The target is a membrane lipoprotein from unclassified Caudoviricetes.

Target sequence: MKTKLLLIAALLSSPTVQADKFTLDSEVCEYYGTLTLLTLEYKKRGLPFDGLMKYMTADNVNVAGYEIYVVAASAYNTNSVYLNGVEIAIDEDVERNVVNHCMIGRTAE

Starting minibinder sequence: SEEEEVEEAVDQYIELLEEAVDFLEAPHENGDPTSKERFQELLKQLNQILSKIPDEHRDIFTKRLKKFLQ

The predicted pose of the binder on its target:
């Protein structure tokens, strides 16, 4: 079995990603966009939220792992995605808006 | 054409997204390492497809999502 951290955590810690901050940020931010869409489809099918989180590899909660949970929980339980304290309305542009807000925050750092 | 390639990529993304949720809906033992690994691979594939869609054609993806998310 692979003992790797969550995909997002692996992207943040990968030697390749650490060599290029823009590439790292882009991959992380696209992942949050994808996670948002996945959660919305999961919710649309009426499936219980806990089922989604069993596979999100939250054995060790860290900054990236906690943010994965917040994005999924907000998308499932509300009409907005919360990412790094920013509220992003769920509409047809939500994936683009999640990625853009994620990139804006990470680029400012 | 480049637009046809993007539309195909978007179709693949939607199909894979549905497959990922189908996977989550199916009965699995809690914490099964093989199931977790398979799910993470599906997420990686989804992200790889998105990364191939040029910014200038992201409106194709957004338009398709509007129908999908109804």
């Amino acid at each position: 079995m692979k003992t790797k951290l969550l995909l997002i955590a692996a992207l943040l810690s990968s030697p390749t990603v650490q060599a290029d901050k823009f590439t790292l940020d882009s991959e992380v931010c696209e992942y949050y966009g994808t996670l948002t869409l996945l959660t919305l489809e999961y919710k649309k099918r009426g499936l219980p939220f806990d089922g989604l989180m069993k596979y999100m590899t939250a054995d060790n909660v860290n900054v990236a792992g906690y943010e994965i949970y917040v994005v999924a929980a907000s998308a499932y339980n509300t009409n907005s995605v919360y990412l790094n304290g920013v509220e992003i309305a769920i509409d047809e542009d939500v994936e683009r808006n999640v990625v853009n807000h994620c990139m804006i925050g990470r680029t400012a750092e | 054409s480049e637009e046809e390639e993007v539309e195909e990529a978007v179709d693949q993304y939607i199909e894979l997204l549905e497959e990922a949720v189908d996977f989550l809906e199916a009965p699995h033992e809690n914490g099964d390492p093989t199931s977790k690994e398979r799910f993470q691979e599906l997420l990686k594939q989804l992200n790889q497809i998105l990364s191939k869609i040029p910014d200038e054609h992201r409106d194709i993806f957004t338009k398709r999502l509007k129908k999908f998310l109804q």

All structures and binding changes described here come from a computational model that scores predicted interfaces, and none is measured.

What happens on changing asparagine 30 to valine, in a loop of the starting binder?

Prediction: The variant scores about level with the start, which remains the working design. Asn30 hydrogen bonds to the target's Lys54, whereas Val30 makes no lasting contact, and the binder's Gln40 now rests against target Thr57. The loop's hydrogen bond seems dispensable.

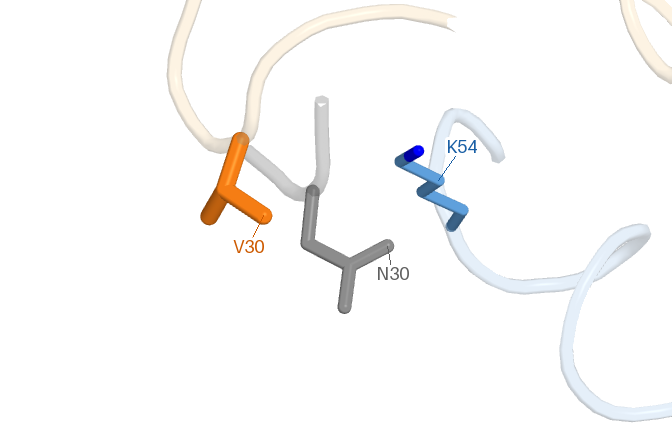
Asparagine 30 to valine, with the old side chain in gray, the new one in orange and the target's Lys54 in blue. Here and below, any dashes link polar atoms that lie close in one sampled model; only those that persist from model to model count as bonds in the text.

What about leucine 43 to asparagine, in the binder's second helix?

Prediction: This is a far poorer predicted binder. Leu43 packs against the target's Tyr31 and Met56, and with Asn43 the binder cannot be placed reliably. A polar amide probably suits this hydrophobic patch badly.

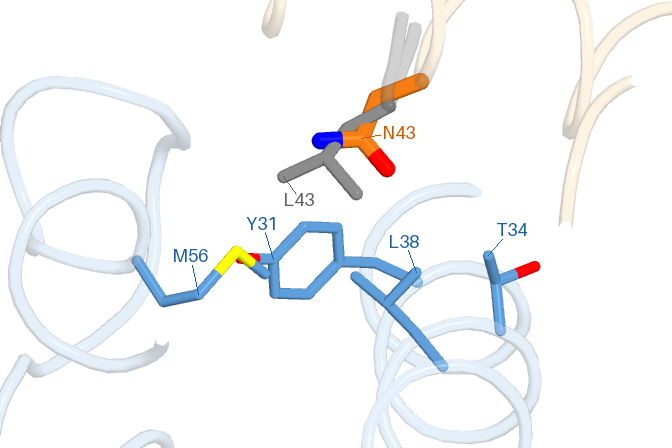
Leucine 43 to asparagine, with target Tyr31, Thr34, Leu38 and Met56.

Back in the loop, how does asparagine 30 to glutamine fare?

Prediction: The calculation has no real preference, so Asn30 stays. The longer amide only grazes the target's Lys54, again suggesting that the original hydrogen bond contributes little.

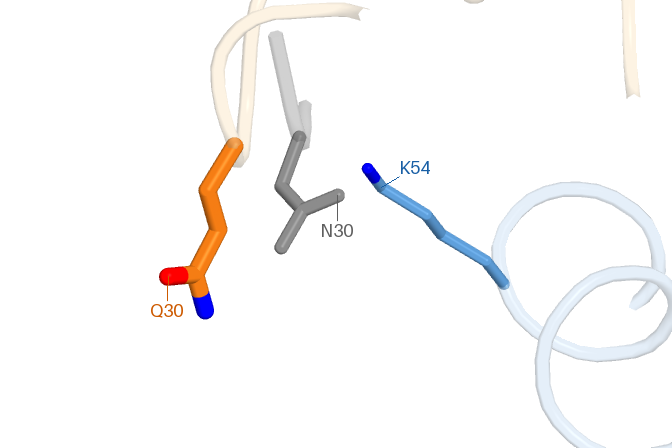
Asparagine 30 to glutamine, beside target Lys54.

What follows from changing aspartate 22 to proline in the first helix?

Prediction: The variant scores far below the working design. Asp22 forms a salt bridge with the target's Arg45, while the proline variant yields no trustworthy complex. Proline removes the charge and tends to break helices, and either effect could be responsible.

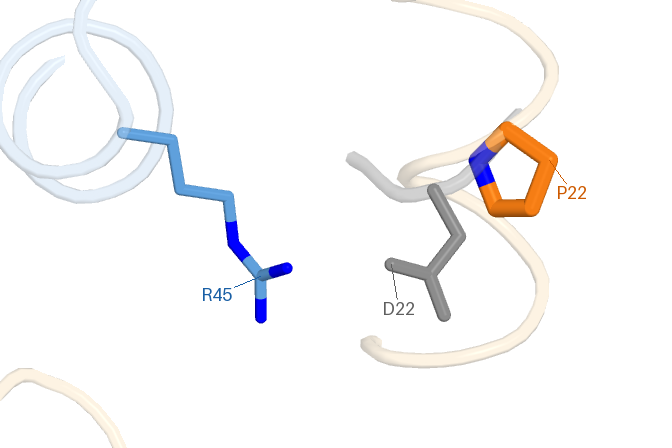
Aspartate 22 to proline, beside target Arg45.

How do lysine 66 to alanine and leucine 69 to tyrosine do together in the third helix?

Prediction: The pair is disfavored by the calculation. Ala66 still touches the target's Glu92, and Tyr69 keeps the contact with target Leu40 while also reaching Leu37. These contacts do not explain the decline, and neither change can be singled out.

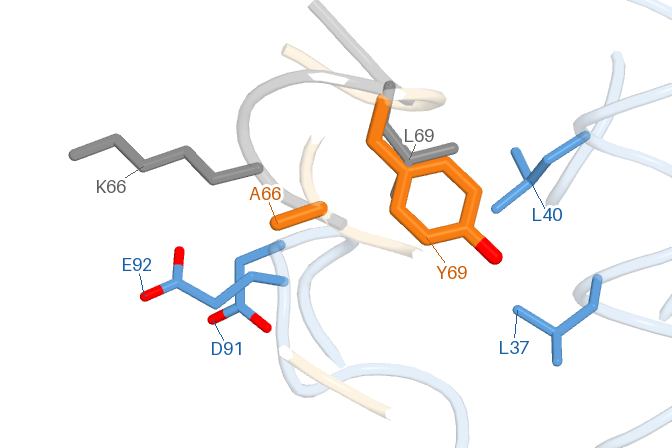
Leucine 69 to tyrosine and lysine 66 to alanine, with target Leu37, Leu40, Asp91 and Glu92.

What if glutamate 25 to tyrosine, in the first helix, accompanies leucine 43 to isoleucine, in the second?

Prediction: The result is a much poorer predicted binder, with no dependable placement. In the working design, Glu25 pairs with the target's Arg45 and lies against its Leu47, while Leu43 meets target Tyr31 and Met56. The lost charge, isoleucine's different branching or both may be the cause.

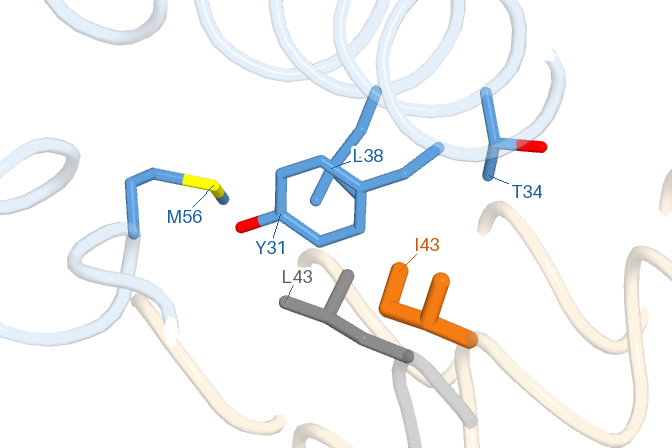
Leucine 43 to isoleucine, with target Tyr31, Thr34, Leu38 and Met56.

What does phenylalanine 68 to tyrosine do, near the end of the third helix?

Prediction: It scores about the same and is not kept. Tyr68 preserves the packing against the target's Glu41 and the backbone hydrogen bond to its Lys44, and adds a hydrogen bond to Glu41. That bond may do little more than replace bonds to water.

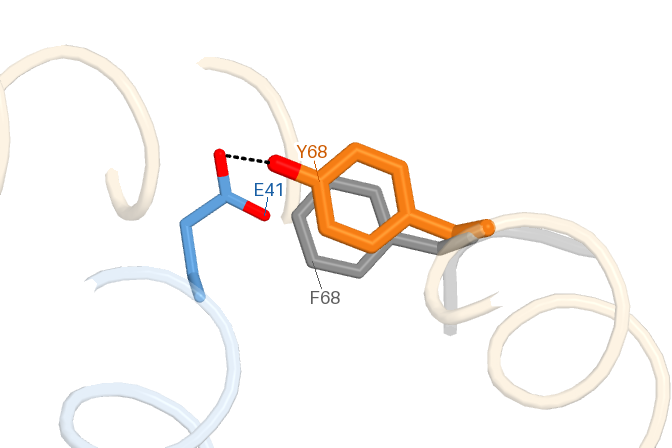
Phenylalanine 68 to tyrosine, beside target Glu41.

How does the design respond to glutamate 25 to arginine in the first helix?

Prediction: The calculation strongly disfavors it and finds no convincing complex. An acid that formed a salt bridge with the target's Arg45 becomes a positive side chain, so repulsion plausibly replaces attraction.

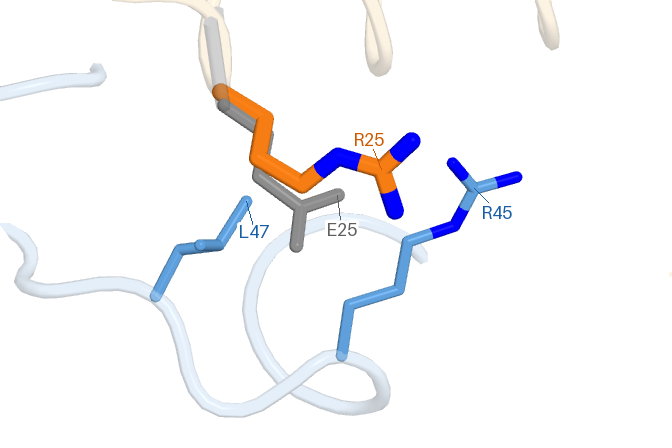
Glutamate 25 to arginine, with target Arg45 and Leu47.

What comes of combining phenylalanine 23 to threonine, in the first helix, with phenylalanine 68 to valine, in the third?

Prediction: Together they score far below the working design. Thr23 loses the ring's contact with the target's Tyr55, and Val68 hardly reaches target Glu41 and Lys44. The binder's Leu17 also parts from target Leu37, although binder His28 and Gln70 gain hydrogen bonds. Lost packing is a likely cause, but the share of each change is unknown.

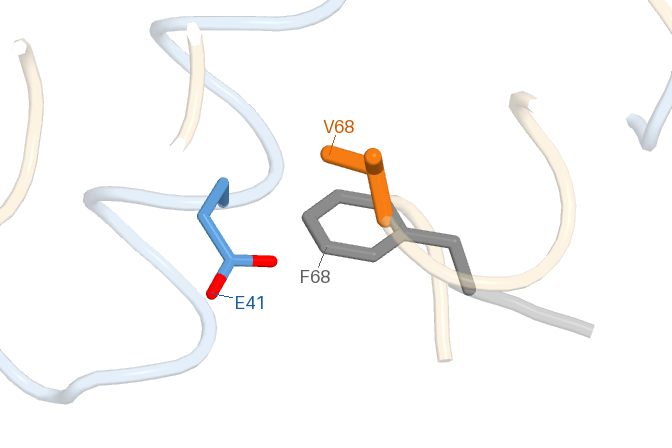
Phenylalanine 68 to valine, beside target Glu41.

And valine 21 to serine, in the first helix?

Prediction: This variant is a far poorer predicted binder. Val21 nestles against the target's Glu41, Tyr42 and Arg45, whereas Ser21 leaves the binder's position uncertain. Small, polar serine probably cannot cover the ring and the carbon stretches of those side chains as valine does.

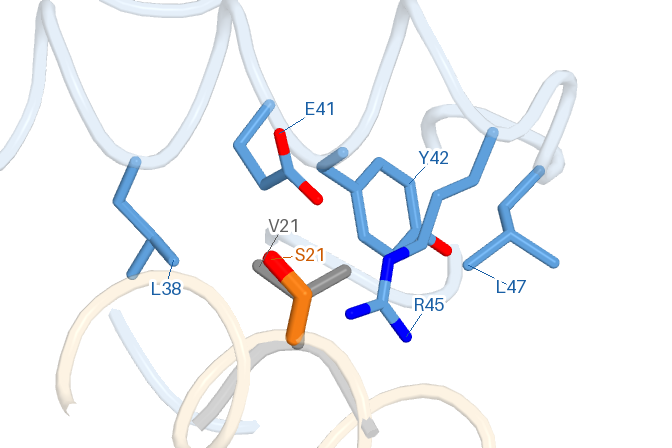
Valine 21 to serine, with target Leu38, Glu41, Tyr42, Arg45 and Leu47.

What is the effect of glutamate 29 to tyrosine, in the loop after the first helix?

Prediction: It is heavily disfavored by the calculation. Both side chains merely brush the target's Tyr55. The binder's Asn30 loses its hydrogen bond to target Lys54, but that loss is tolerated in earlier variants, so the contacts leave this drop unexplained.

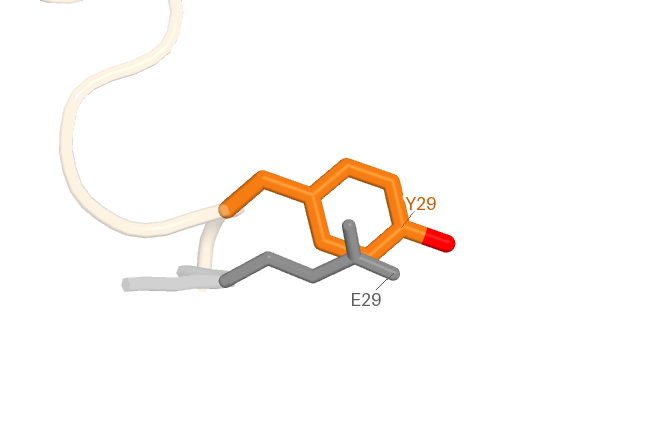
Glutamate 29 to tyrosine, with no target residue near enough to draw.

How does valine 21 to histidine fare in the first helix?

Prediction: It scores below the working design. The binder sits differently, with His21 leaving the target's Glu41, Tyr42 and Arg45 to lie against its Tyr55 and hydrogen bond to the backbone of its Lys54. Taken with the serine result, this suggests that the original site prefers a compact, nonpolar side chain.

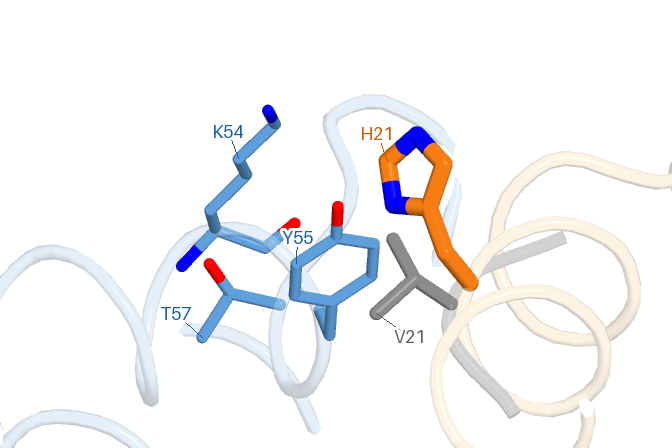
Valine 21 to histidine, with the old binder overlaid on the new pose near target Lys54, Tyr55 and Thr57.

What about proline 33 to tyrosine, early in the second helix?

Prediction: The variant is a poorer predicted binder. Neither residue holds a consistent target contact, yet the binder's Ser35 and Asn30 let go of target Tyr55 and Lys54, respectively. The effect may be indirect, with proline helping to shape the start of the helix.

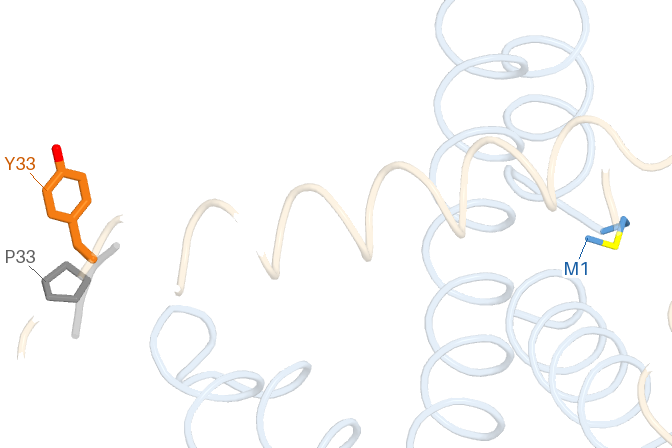
Proline 33 to tyrosine, with target Met1.

What happens with glutamate 37 to tyrosine, in the second helix, plus arginine 58 to aspartate, in the third?

Prediction: The pair scores far below the working design, which is still the starting sequence, and gives no reliable complex. Glu37 has no regular partner on the target, but Arg58 forms salt bridges with target Glu30 and Glu95. An aspartate could repel those acids, though the tyrosine may also contribute.

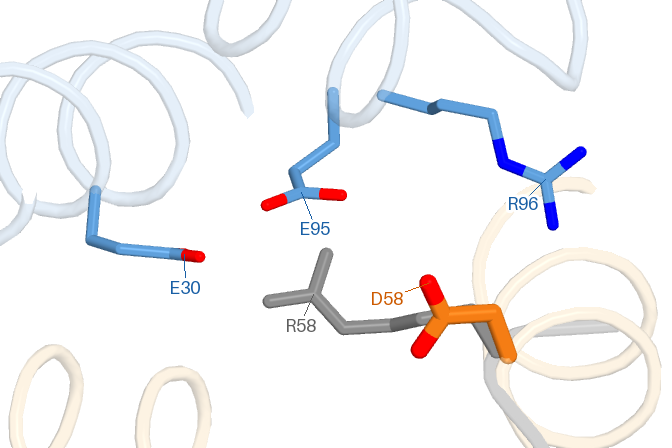
Arginine 58 to aspartate, with the variant overlaid on the earlier pose near target Glu30, Glu95 and Arg96.

How do glutamine 40 to asparagine, in the second helix, and leucine 65 to valine, in the third, fare together?

Prediction: They make a better predicted binder, which becomes the working design. Asn40 gives up glutamine's hydrogen bond to the backbone of the target's Tyr55, while Val65 keeps leucine's contact with target Leu37. Elsewhere, the binder's Leu24 gains packing against target Leu52, as does binder Asn47 against target Tyr31, and binder Asn30 loses its hydrogen bond. The shorter side chains may let the helices settle more snugly, but neither can take the credit alone.

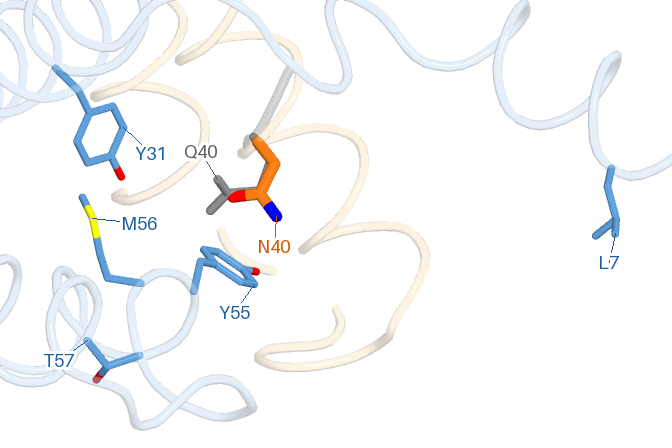
Glutamine 40 to asparagine, with target Leu7, Tyr31, Tyr55, Met56 and Thr57.

What does threonine 62 to serine do in the third helix?

Prediction: This change is favored by the calculation and carried forward. In the working design, Thr62 only skims the target's Glu92, Asp93 and Arg96, whereas Ser62 packs against Glu92 and hydrogen bonds to Asp93. Other contacts rearrange: the binder's Leu69 trades target Leu40 for Ile90, and binder Phe68 picks up Leu40. Dropping a methyl group may let the hydroxyl approach this acidic target loop.

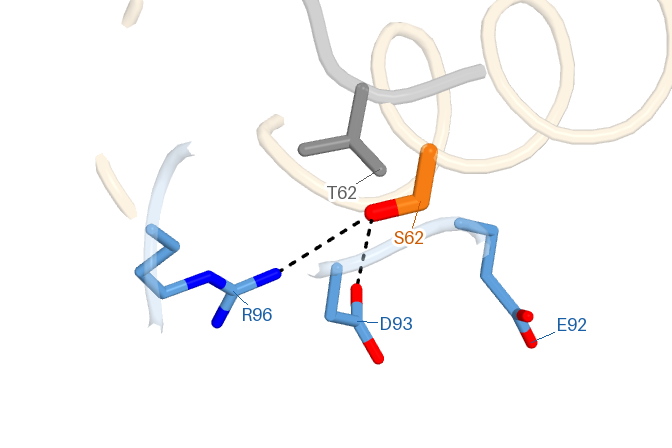
Threonine 62 to serine, with target Glu92, Asp93 and Arg96.

And phenylalanine 68 to leucine, further along that helix?

Prediction: The variant scores above the working design and replaces it. Leu68 retains the packing against the target's Leu40 and Glu41 and the backbone hydrogen bond to its Lys44. The binder's Lys67 adds a backbone hydrogen bond to that lysine, and binder Leu24 reaches target Leu38. Leucine may fit more easily than a rigid ring while offering reach that valine lacks.

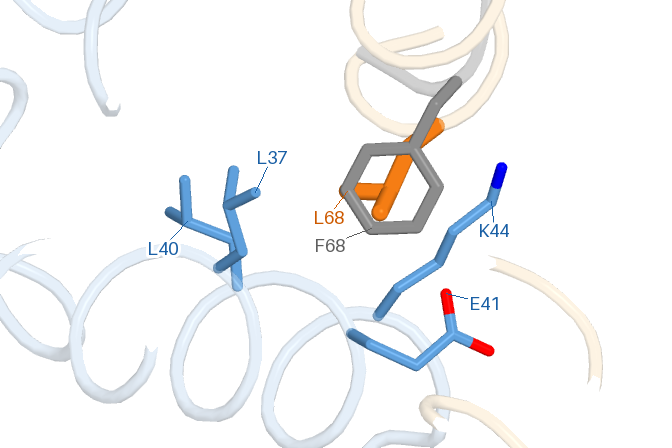
Phenylalanine 68 to leucine, with target Leu37, Leu40, Glu41 and Lys44.

What if aspartate 55 to histidine, in the loop before the third helix, joins arginine 58 to isoleucine, within that helix?

Prediction: The calculation is essentially indifferent, and the working design stands. The salt bridges from Asp55 to the target's Arg96 and from Arg58 to its Glu95 disappear. His55 finds no stable partner, while Ile58 leans on Arg96. That packing, and relief of the repulsion between binder Arg58 and target Arg96, may offset the losses.

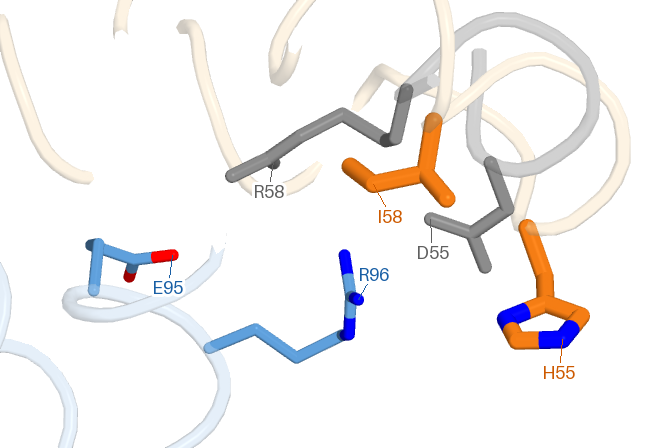
Arginine 58 to isoleucine and aspartate 55 to histidine, with target Glu95 and Arg96.

What follows from leucine 24 to asparagine in the first helix?

Prediction: It gives a much poorer predicted binder. Leu24 sits among the target's Leu38, Tyr42, Leu52 and Tyr55. With Asn24 the binder shifts, and this residue only grazes target Phe49, Asp50 and Tyr69. The salt bridge from binder Glu25 to target Arg45 also breaks, suggesting that leucine is a hydrophobic anchor for the helix.

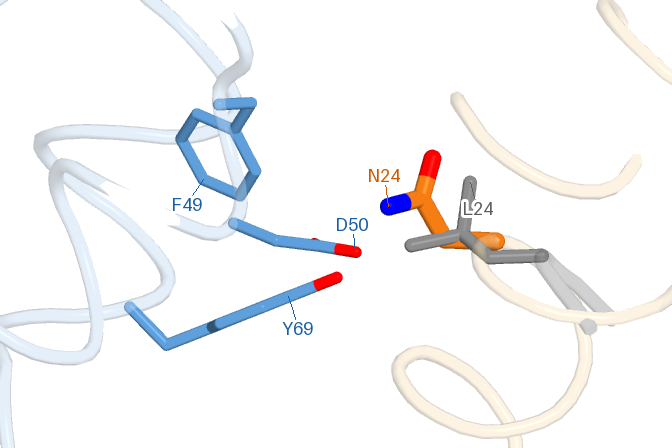
Leucine 24 to asparagine, with the old binder overlaid on the new pose near target Phe49, Asp50 and Tyr69.

The best design overall is a far better predicted binder than the start, and its interface is modelled with confidence. It carries glutamine 40 to asparagine, threonine 62 to serine, leucine 65 to valine and phenylalanine 68 to leucine.

Final sequence: SEEEEVEEAVDQYIELLEEAVDFLEAPHENGDPTSKERFNELLKQLNQILSKIPDEHRDIFSKRVKKLLQ

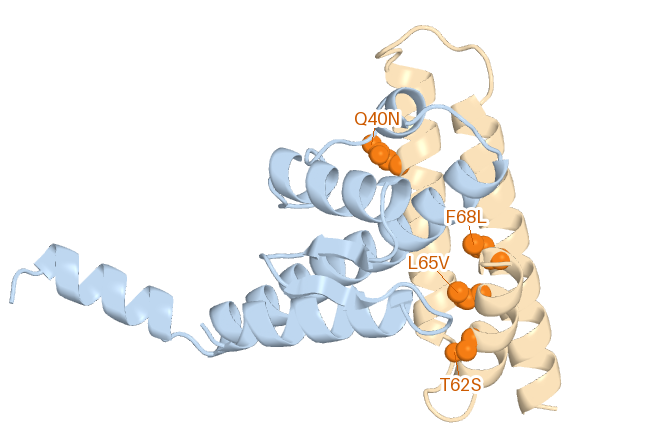
The whole final complex, with the target in pale blue, the binder in pale orange and side chains that differ from the start as orange spheres.

What does this target want from a binder?

The predictions favor nonpolar anchors: binder Val21 against target Glu41, Tyr42 and Arg45, binder Leu24 among target Leu38, Tyr42, Leu52 and Tyr55, and binder Leu43 against target Tyr31. Beside them, they favor keeping the acids at binder positions 22 and 25, facing target Arg45. In the third helix they prefer a small hydrogen-bonding serine at 62 and a medium-sized hydrophobic leucine at 68. The binder's Asn40 and Val65 are supported only as a pair.

The calculation disfavors polar replacements for the anchors, proline at binder position 22, a positive charge at 25 and, for less clear reasons, tyrosine at 29 or 33. An acid at 58 and smaller side chains such as Thr23 or Val68 are suspect, though each appears only alongside another change. The hydrogen bond from binder position 30 and the salt bridges from 55 and 58 appear replaceable, and an added hydrogen bond does not by itself guarantee better predicted binding.